A binder to this site on a bacterial DUF2442 domain-containing protein faced a mixed chemical surface: acidic and basic side chains lay beside nonpolar ones, across strands and loops whose exposed backbone offered hydrogen bonds. The binder was an antibody Fv. All structures and effects described here came from computation, with outcomes judged by interface scores rather than by experiment.

Target sequence: MLERLKYLPKIIDAKYIGNFTIEVEFDNGERKRINCRKYLKGKIFEELKDEEKFKEFFIDGYTVCWPNGADIAPETLYLEGENH

Starting Fv: VH: EVQLVESGGGLVQPGGSLRLSCAASGFNFKYFNMNWVRQAPGKGLEWVGEILTKRNDYTTHYAESVKGRFTISRDDSKNSLYLQMNSLKTEDTAVYYCARIPTRRQPYIGGEIVESPWGQGTTVTVSS VL: DIVMTQTPLSLSVTPGQPASISCKSSQSVVLSFGHIFLNWVLQKPGQSPQRLIYEASKRDSGVPDRFSGSGSGTDFTLKISRVEAEDVGVYYCMQTYDFPTFGQGTKLEIK

Modelled complex:
Amino acid sequence: MLERLKYLPKIIDAKYIGNFTIEVEFDNGERKRINCRKYLKGKIFEELKDEEKFKEFFIDGYTVCWPNGADIAPETLYLEGENH
Amino acid sequence: EVQLVESGGGLVQPGGSLRLSCAASGFNFKYFNMNWVRQAPGKGLEWVGEILTKRNDYTTHYAESVKGRFTISRDDSKNSLYLQMNSLKTEDTAVYYCARIPTRRQPYIGGEIVESPWGQGTTVTVSS
Amino acid sequence: DIVMTQTPLSLSVTPGQPASISCKSSQSVVLSFGHIFLNWVLQKPGQSPQRLIYEASKRDSGVPDRFSGSGSGTDFTLKISRVEAEDVGVYYCMQTYDFPTFGQGTKLEIK
């Protein structure tokens, strides 16, 4: 079993690819796609179930954020993302 | 309505200090990196520095021309950006603008680069 | 630092005629997903700067379609198809790939 290195992921680029799915690039050069539908739970995420609101995401120099204050931890995007 | 309003400019002697303020309204200030840009009389635009968000530990970056003399800070509870200028030189004479400038450290909303508002500027004159 | 080189530094244009401004960066300002961190900023007389063009070719809200930008990598162009009196001012290219830097500016005048 290979020893796991602890990488502290940061997101440096992202794009919307449809159906609540984003593609992200991490500062280690990896790219992953994540369907974010499963994260849209709780009060702060409720309005992001509207695709037009969801598409307003941005990167704050660390992770994917929305203007209403919602974000997704970059570790979550890294661990749950599919390699692309 | 998005607004950035600078204040605190004035006349100061070389070696003096001055503190500029920028009041932000109409957007969620705490989520955005903020910038200072200056323009000496009759000259082009020169980036002065940036301050990142709380999530990025309020990290600052400065142009070499001001490093060690200027300090950028912010108060997210007051939607305010600050520039503390120390050891002022005559070449620091300029109009100082606060601005939200999308860079690759904070580039997009929805894969689109965000709006980039600039304030109206405040004038700093450094002369004896 | 990424050096931005703008040409010409001054333009004098008859109203209704086209204008073209060139901007070259010392290194690429494009990210891997194709986002281009090249902007055009206009400062009209007596006013603060305002962004006209982002991602080399995208117009900000309210910018007339006579303004068009093009280019990728390191070579960029701003064109005004028919110059109007309200277009006078100084045009700057600005990269925001990293710490922002500006071209020297191009002063546009009506002759």

H: and L: mark the binder's heavy and light chains, unprefixed residues belong to the target, and numbering is sequential along each chain. Initially, CDR-H3 lay along Phe57 to Gly61, and H:Arg55 formed salt bridges with Asp60 and Asp71. In CDR-L1, L:Phe33 covered the strand residues Asp13 to Lys15, Glu23 to Glu25 and Arg31.

The first design, H:Tyr108Val + H:Val114Ala, came out ahead of the start in the prediction. Both mutations lay in CDR-H3. The tyrosine had only grazed Ala14, its replacement only grazed Phe58, and H:114 had no steady contact in either form. L:Ser32 gained a hydrogen bond to Asp13, but contacts at the mutated positions did not explain the gain. This became the running best.

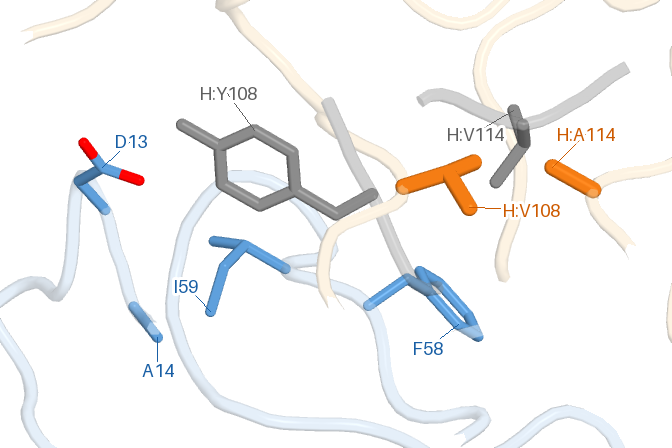
H:Tyr108Val + H:Val114Ala with Asp13, Ala14, Phe58 and Ile59, showing old side chains in gray, new ones in orange and target residues in blue. Dashes in these pictures mark polar contacts in a single prediction; only those that persist from model to model count as bonds in the text.

With H:Pro107Leu, computed binding went up sharply. The proline had rested against Ile59 and shared a backbone hydrogen bond with it. Leucine kept both interactions and also reached Asp13, suggesting that its longer, flexible side chain fitted the space between loop and strand better. H:Tyr31 lost a hydrogen bond to the Gly69 backbone and H:Gln106 left Asp60, apparently affordable losses. The mutation was carried forward.

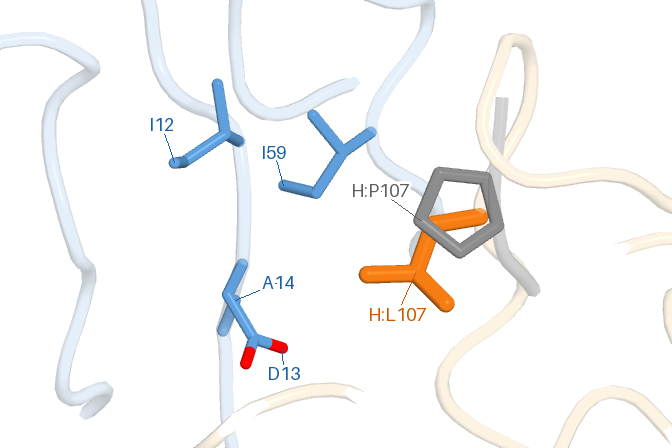
H:Pro107Leu beside Ile12, Asp13, Ala14 and Ile59.

L:Leu31Phe ranked level with the running best. The ring kept this CDR-L1 position's contact with Asp13 and added Ile12, while H:Arg55 picked up Cys65. However, H:Asn56 lost its hydrogen bond to the Asp60 backbone and H:Leu107 its packing against Ile59, so gains and losses may have cancelled. Leucine stayed.

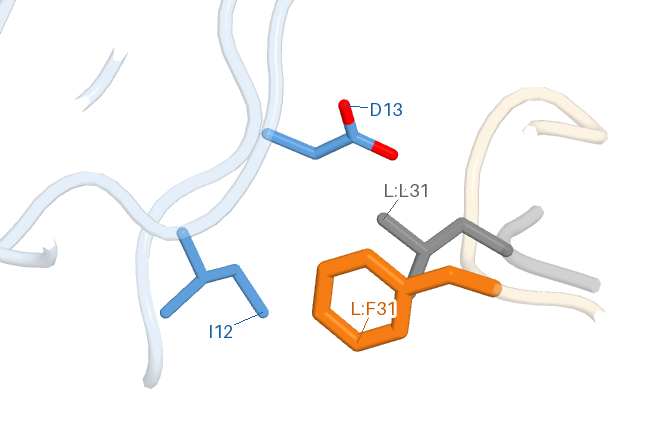
L:Leu31Phe beside Ile12 and Asp13.

L:Ser32Tyr + L:His35Trp fell far behind in the prediction. The small serine had hydrogen-bonded to Asp13, Glu25 and Arg31, whereas tyrosine merely leaned on Arg31. Tryptophan preserved the histidine's bond to the Ala14 backbone and added one to Asp13, while H:Asn28 lost its bond to the Pro67 backbone. Losing the serine's polar network was a plausible cause, though the mutations were not separated. Neither was kept.

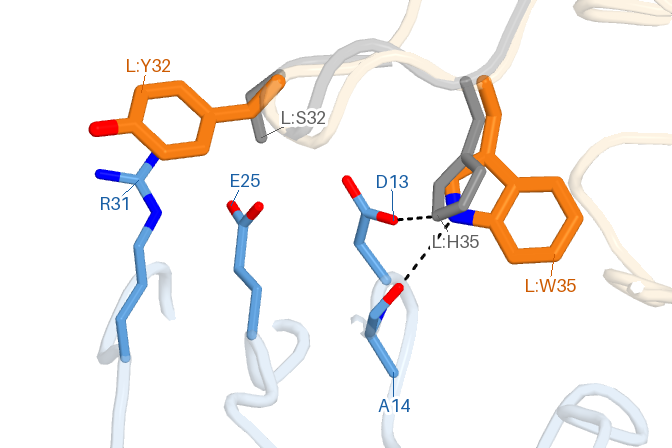
L:Ser32Tyr + L:His35Trp with Asp13, Ala14, Glu25 and Arg31.

The design L:Ser32Asp + L:Phe33His was far inferior by the score and was dropped. The Fv could not be placed reliably, leaving no new contacts to interpret. In the old arrangement, aspartate would have brought negative charge near Asp13 and Glu25, and histidine would have covered the strands with a smaller, more polar ring. Either could have hurt.

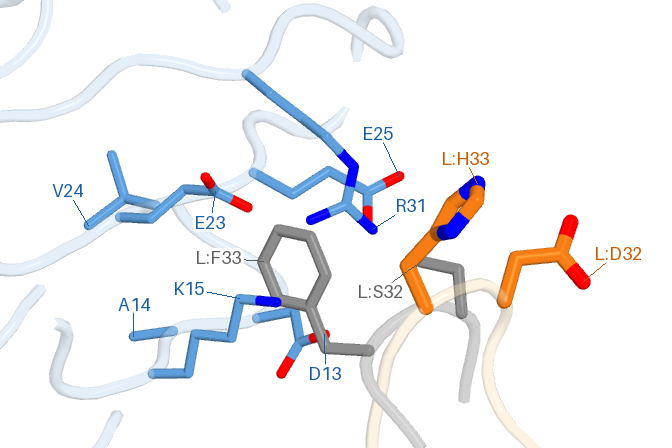
L:Ser32Asp + L:Phe33His with Asp13 to Lys15, Glu23 to Glu25 and Arg31.

H:Leu107Pro + H:Ile109Gly + H:Ile113Gly sent computed binding steeply down. Here proline retained the leucine's partners, although it had been the poorer residue before. H:Gly109 kept a backbone bond to Phe57 but gave up packing against Ala14 and Phe57. H:Ile113 had lain against Glu56, Phe57, Phe58 and Pro67, a patch that glycine hardly reached. L:Ser32 and L:Phe33 also lost hydrogen bonds to Asp13. Less nonpolar burial and a floppier CDR-H3 probably contributed, and the running best stood.

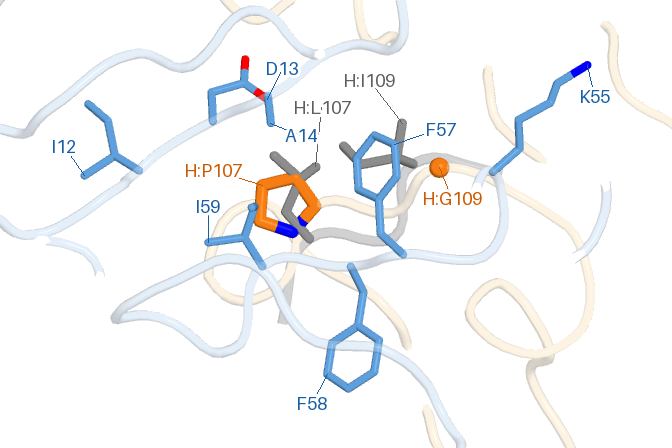
H:Leu107Pro + H:Ile109Gly with Ile12 to Ala14, Lys55 and Phe57 to Ile59.

H:Tyr31Phe + L:Phe33Val ranked much lower and was discarded. No trustworthy model of the complex emerged. H:Tyr31, in CDR-H1, had touched Asn68 and Gly69 and lost only its hydroxyl, whereas L:Phe33 lost the ring that spanned the strands. The latter seemed the likelier cause, but that remained an inference.

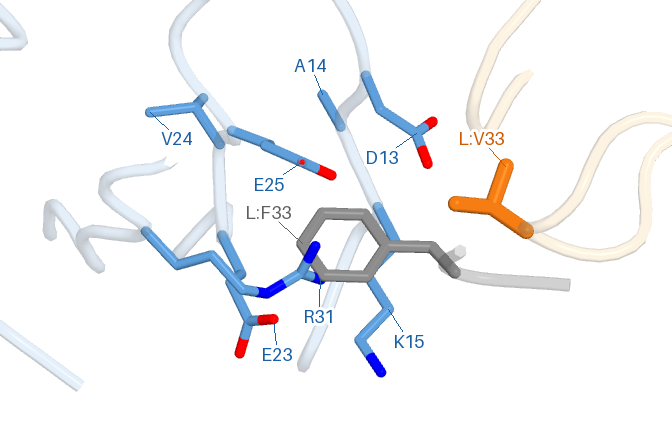
L:Phe33Val with Asp13 to Lys15, Glu23 to Glu25 and Arg31.

L:Ser32Lys + L:Phe33Tyr came out behind in the prediction. Lysine traded the serine's hydrogen bonds for a salt bridge to Glu25, bringing its positive charge close to Arg31. Tyrosine held most of the phenylalanine's contacts, losing Val24 and adding a hydrogen bond to Glu23. The new polar contacts apparently did not repay the disruption, and the pair was set aside.

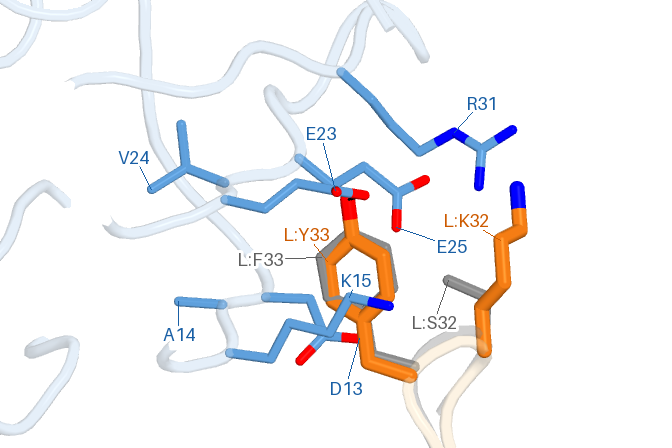
L:Ser32Lys + L:Phe33Tyr among strand residues including Glu23, Val24, Glu25 and Arg31.

For H:Arg55Tyr, computed binding dropped greatly. The salt bridges from CDR-H2 to Asp60 and Asp71 vanished, and the neutral ring settled against Gly69. H:Asn28 and H:Asn56 lost hydrogen bonds to the target backbone, and H:Tyr31 lost Gly69. Arginine was retained: this lone mutation suggested that its charge pairing also steadied the neighbouring contacts.

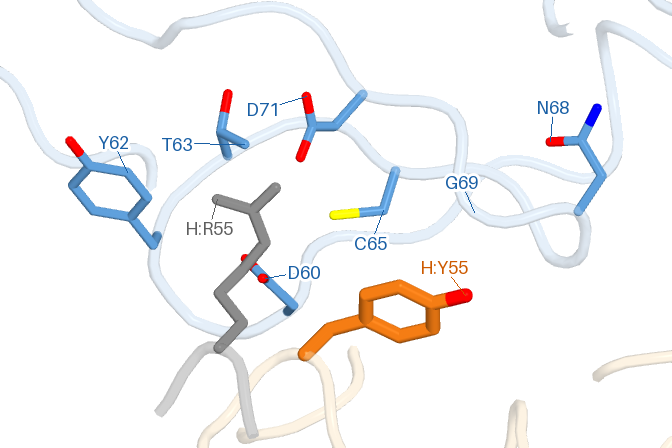
H:Arg55Tyr with target residues including Asp60, Gly69 and Asp71.

H:Leu107Trp + H:Gly110Lys proved inferior by the score. Tryptophan reached the same partners as leucine, Asp13 and Ile59, so its bulk bought no new ones. Lysine replaced a glycine that had skimmed the target, forming a salt bridge to Glu52 and lying against Lys55, but H:Ile113 lost Phe57. Either the large ring or the loss of glycine's flexibility may have strained CDR-H3. Both mutations were left out.

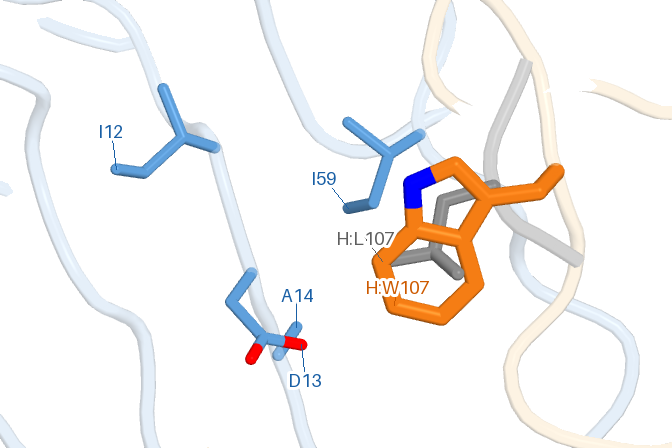
H:Leu107Trp beside Ile12, Asp13, Ala14 and Ile59.

H:Leu107Thr + L:Ser32Lys ranked far below the running best and was not adopted. The shorter threonine held Ile59 but no longer reached Asp13, and lysine again exchanged the serine's network for a salt bridge to Glu25. H:Ile113 also slipped off Glu56 and Phe57. Both mutated loops thus lost contact with Asp13, which may have compounded the damage.

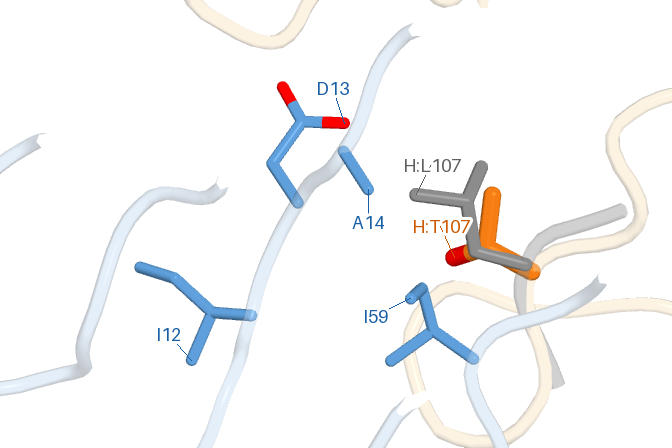
H:Leu107Thr beside Ile12, Asp13, Ala14 and Ile59.

With H:Ile113Arg + L:Leu31Ile, computed binding went down heavily. L:Ile31 touched Asp13 just as leucine had, but H:Arg113 found no lasting partner and abandoned Glu56, Phe57, Phe58 and Pro67. A long, charged side chain probably suited this largely nonpolar patch poorly. The running best was unchanged.

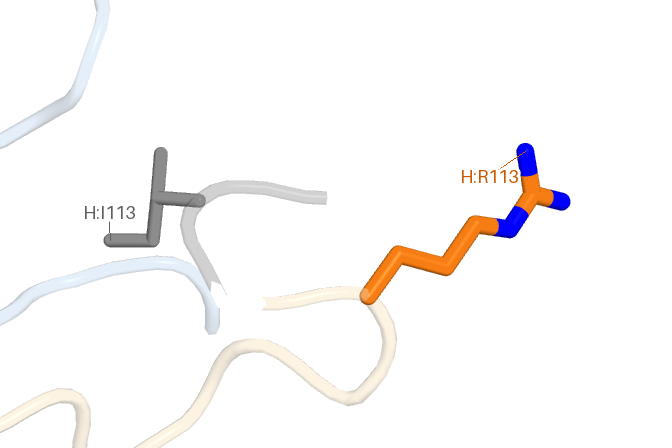
H:Ile113Arg, with the old binder laid onto the new pose and no target residue near enough to draw.

L:His35Tyr ranked lower. Histidine had hydrogen-bonded to the Ala14 backbone, while tyrosine made no stable contact, and nearby L:Ser32 lost its bond to Asp13. A ring nitrogen, which tryptophan had also offered, seemed better placed for that backbone than a distant hydroxyl. Histidine stayed.

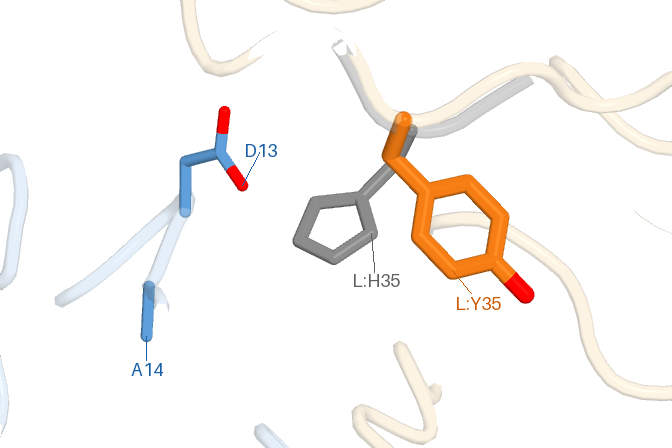
L:His35Tyr beside Asp13 and Ala14.

H:Asn28Pro + H:Ile113Val + L:Val29Leu was superior by the score and became the running best. H:Val113 kept Glu56 and Pro67, released Phe57 and Phe58, and bonded to Glu56 through its own backbone. Proline gave up the asparagine's hydrogen bond to Pro67, and L:29 had no steady contact before or after. Elsewhere, H:Arg55 gained Cys65, while H:Ile109 lost Ala14 and its backbone bond to Phe57. These mixed changes did not clearly explain the gain, and no single mutation could be credited.

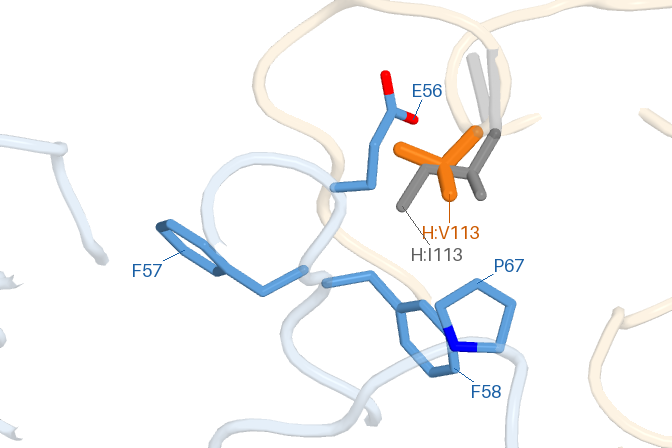
H:Ile113Val beside Glu56, Phe57, Phe58 and Pro67.

H:Tyr31Thr + H:Arg105Leu came out far behind this new running best in the prediction. The tyrosine had stretched over Pro67, Asn68 and Gly69 and bonded to the Asn68 backbone, whereas threonine only brushed Phe58 and Pro67. H:Leu105 gained a backbone bond to Gly61 where arginine had made little contact. However, H:Phe32 lost Pro67, and the backbones of H:Glu112 and H:Val113 let go of Glu56. Removing the aromatic ring was the more evident, though unproven, cause. Neither mutation was kept.

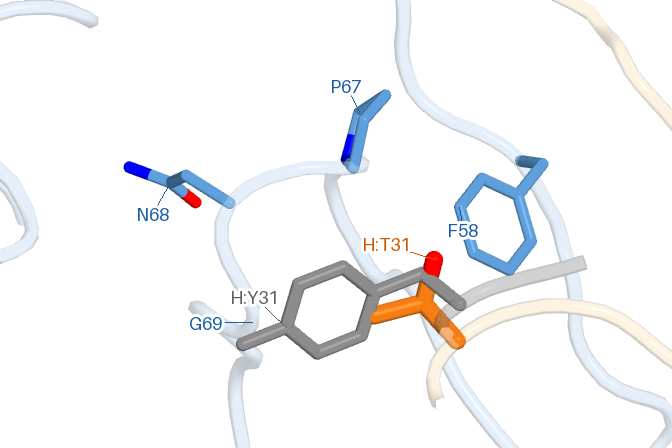
H:Tyr31Thr beside Phe58, Pro67, Asn68 and Gly69.

The best design overall carried H:Asn28Pro + H:Pro107Leu + H:Tyr108Val + H:Ile113Val + H:Val114Ala + L:Val29Leu. It ranked far higher than the start, with a confidently predicted interface.

Final Fv: VH: EVQLVESGGGLVQPGGSLRLSCAASGFPFKYFNMNWVRQAPGKGLEWVGEILTKRNDYTTHYAESVKGRFTISRDDSKNSLYLQMNSLKTEDTAVYYCARIPTRRQLVIGGEVAESPWGQGTTVTVSS VL: DIVMTQTPLSLSVTPGQPASISCKSSQSLVLSFGHIFLNWVLQKPGQSPQRLIYEASKRDSGVPDRFSGSGSGTDFTLKISRVEAEDVGVYYCMQTYDFPTFGQGTKLEIK

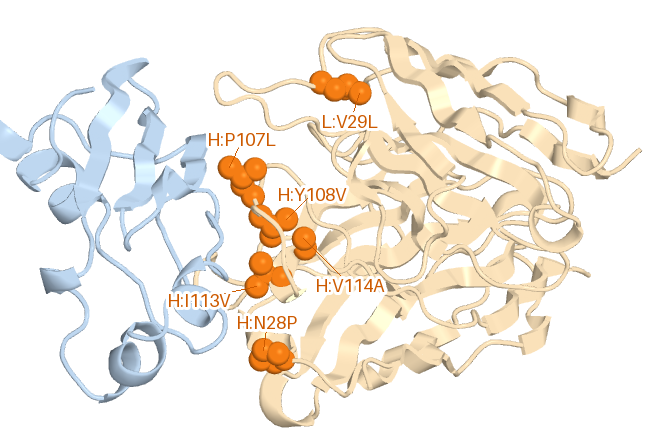
The final complex, with the target pale blue, the binder pale orange and side chains that differ from the start as orange spheres.

Against this target, the predictions most clearly favored leucine at H:107 to span Asp13 and Ile59, arginine at H:55 to pair with Asp60 and Asp71, and histidine at L:35 for the Ala14 backbone. Combined mutations pointed less firmly to phenylalanine at L:33 over the strands, a small neutral hydrogen-bonding residue at L:32, tyrosine at H:31, and branched nonpolar side chains at H:109 and H:113. The predictions disfavored designs that put bulk or charge at L:32, shrank the aromatic residues at L:33 or H:31, stripped CDR-H3 contacts to glycine, or charged H:113. New salt bridges did not rescue designs that gave up existing packing or hydrogen bonds.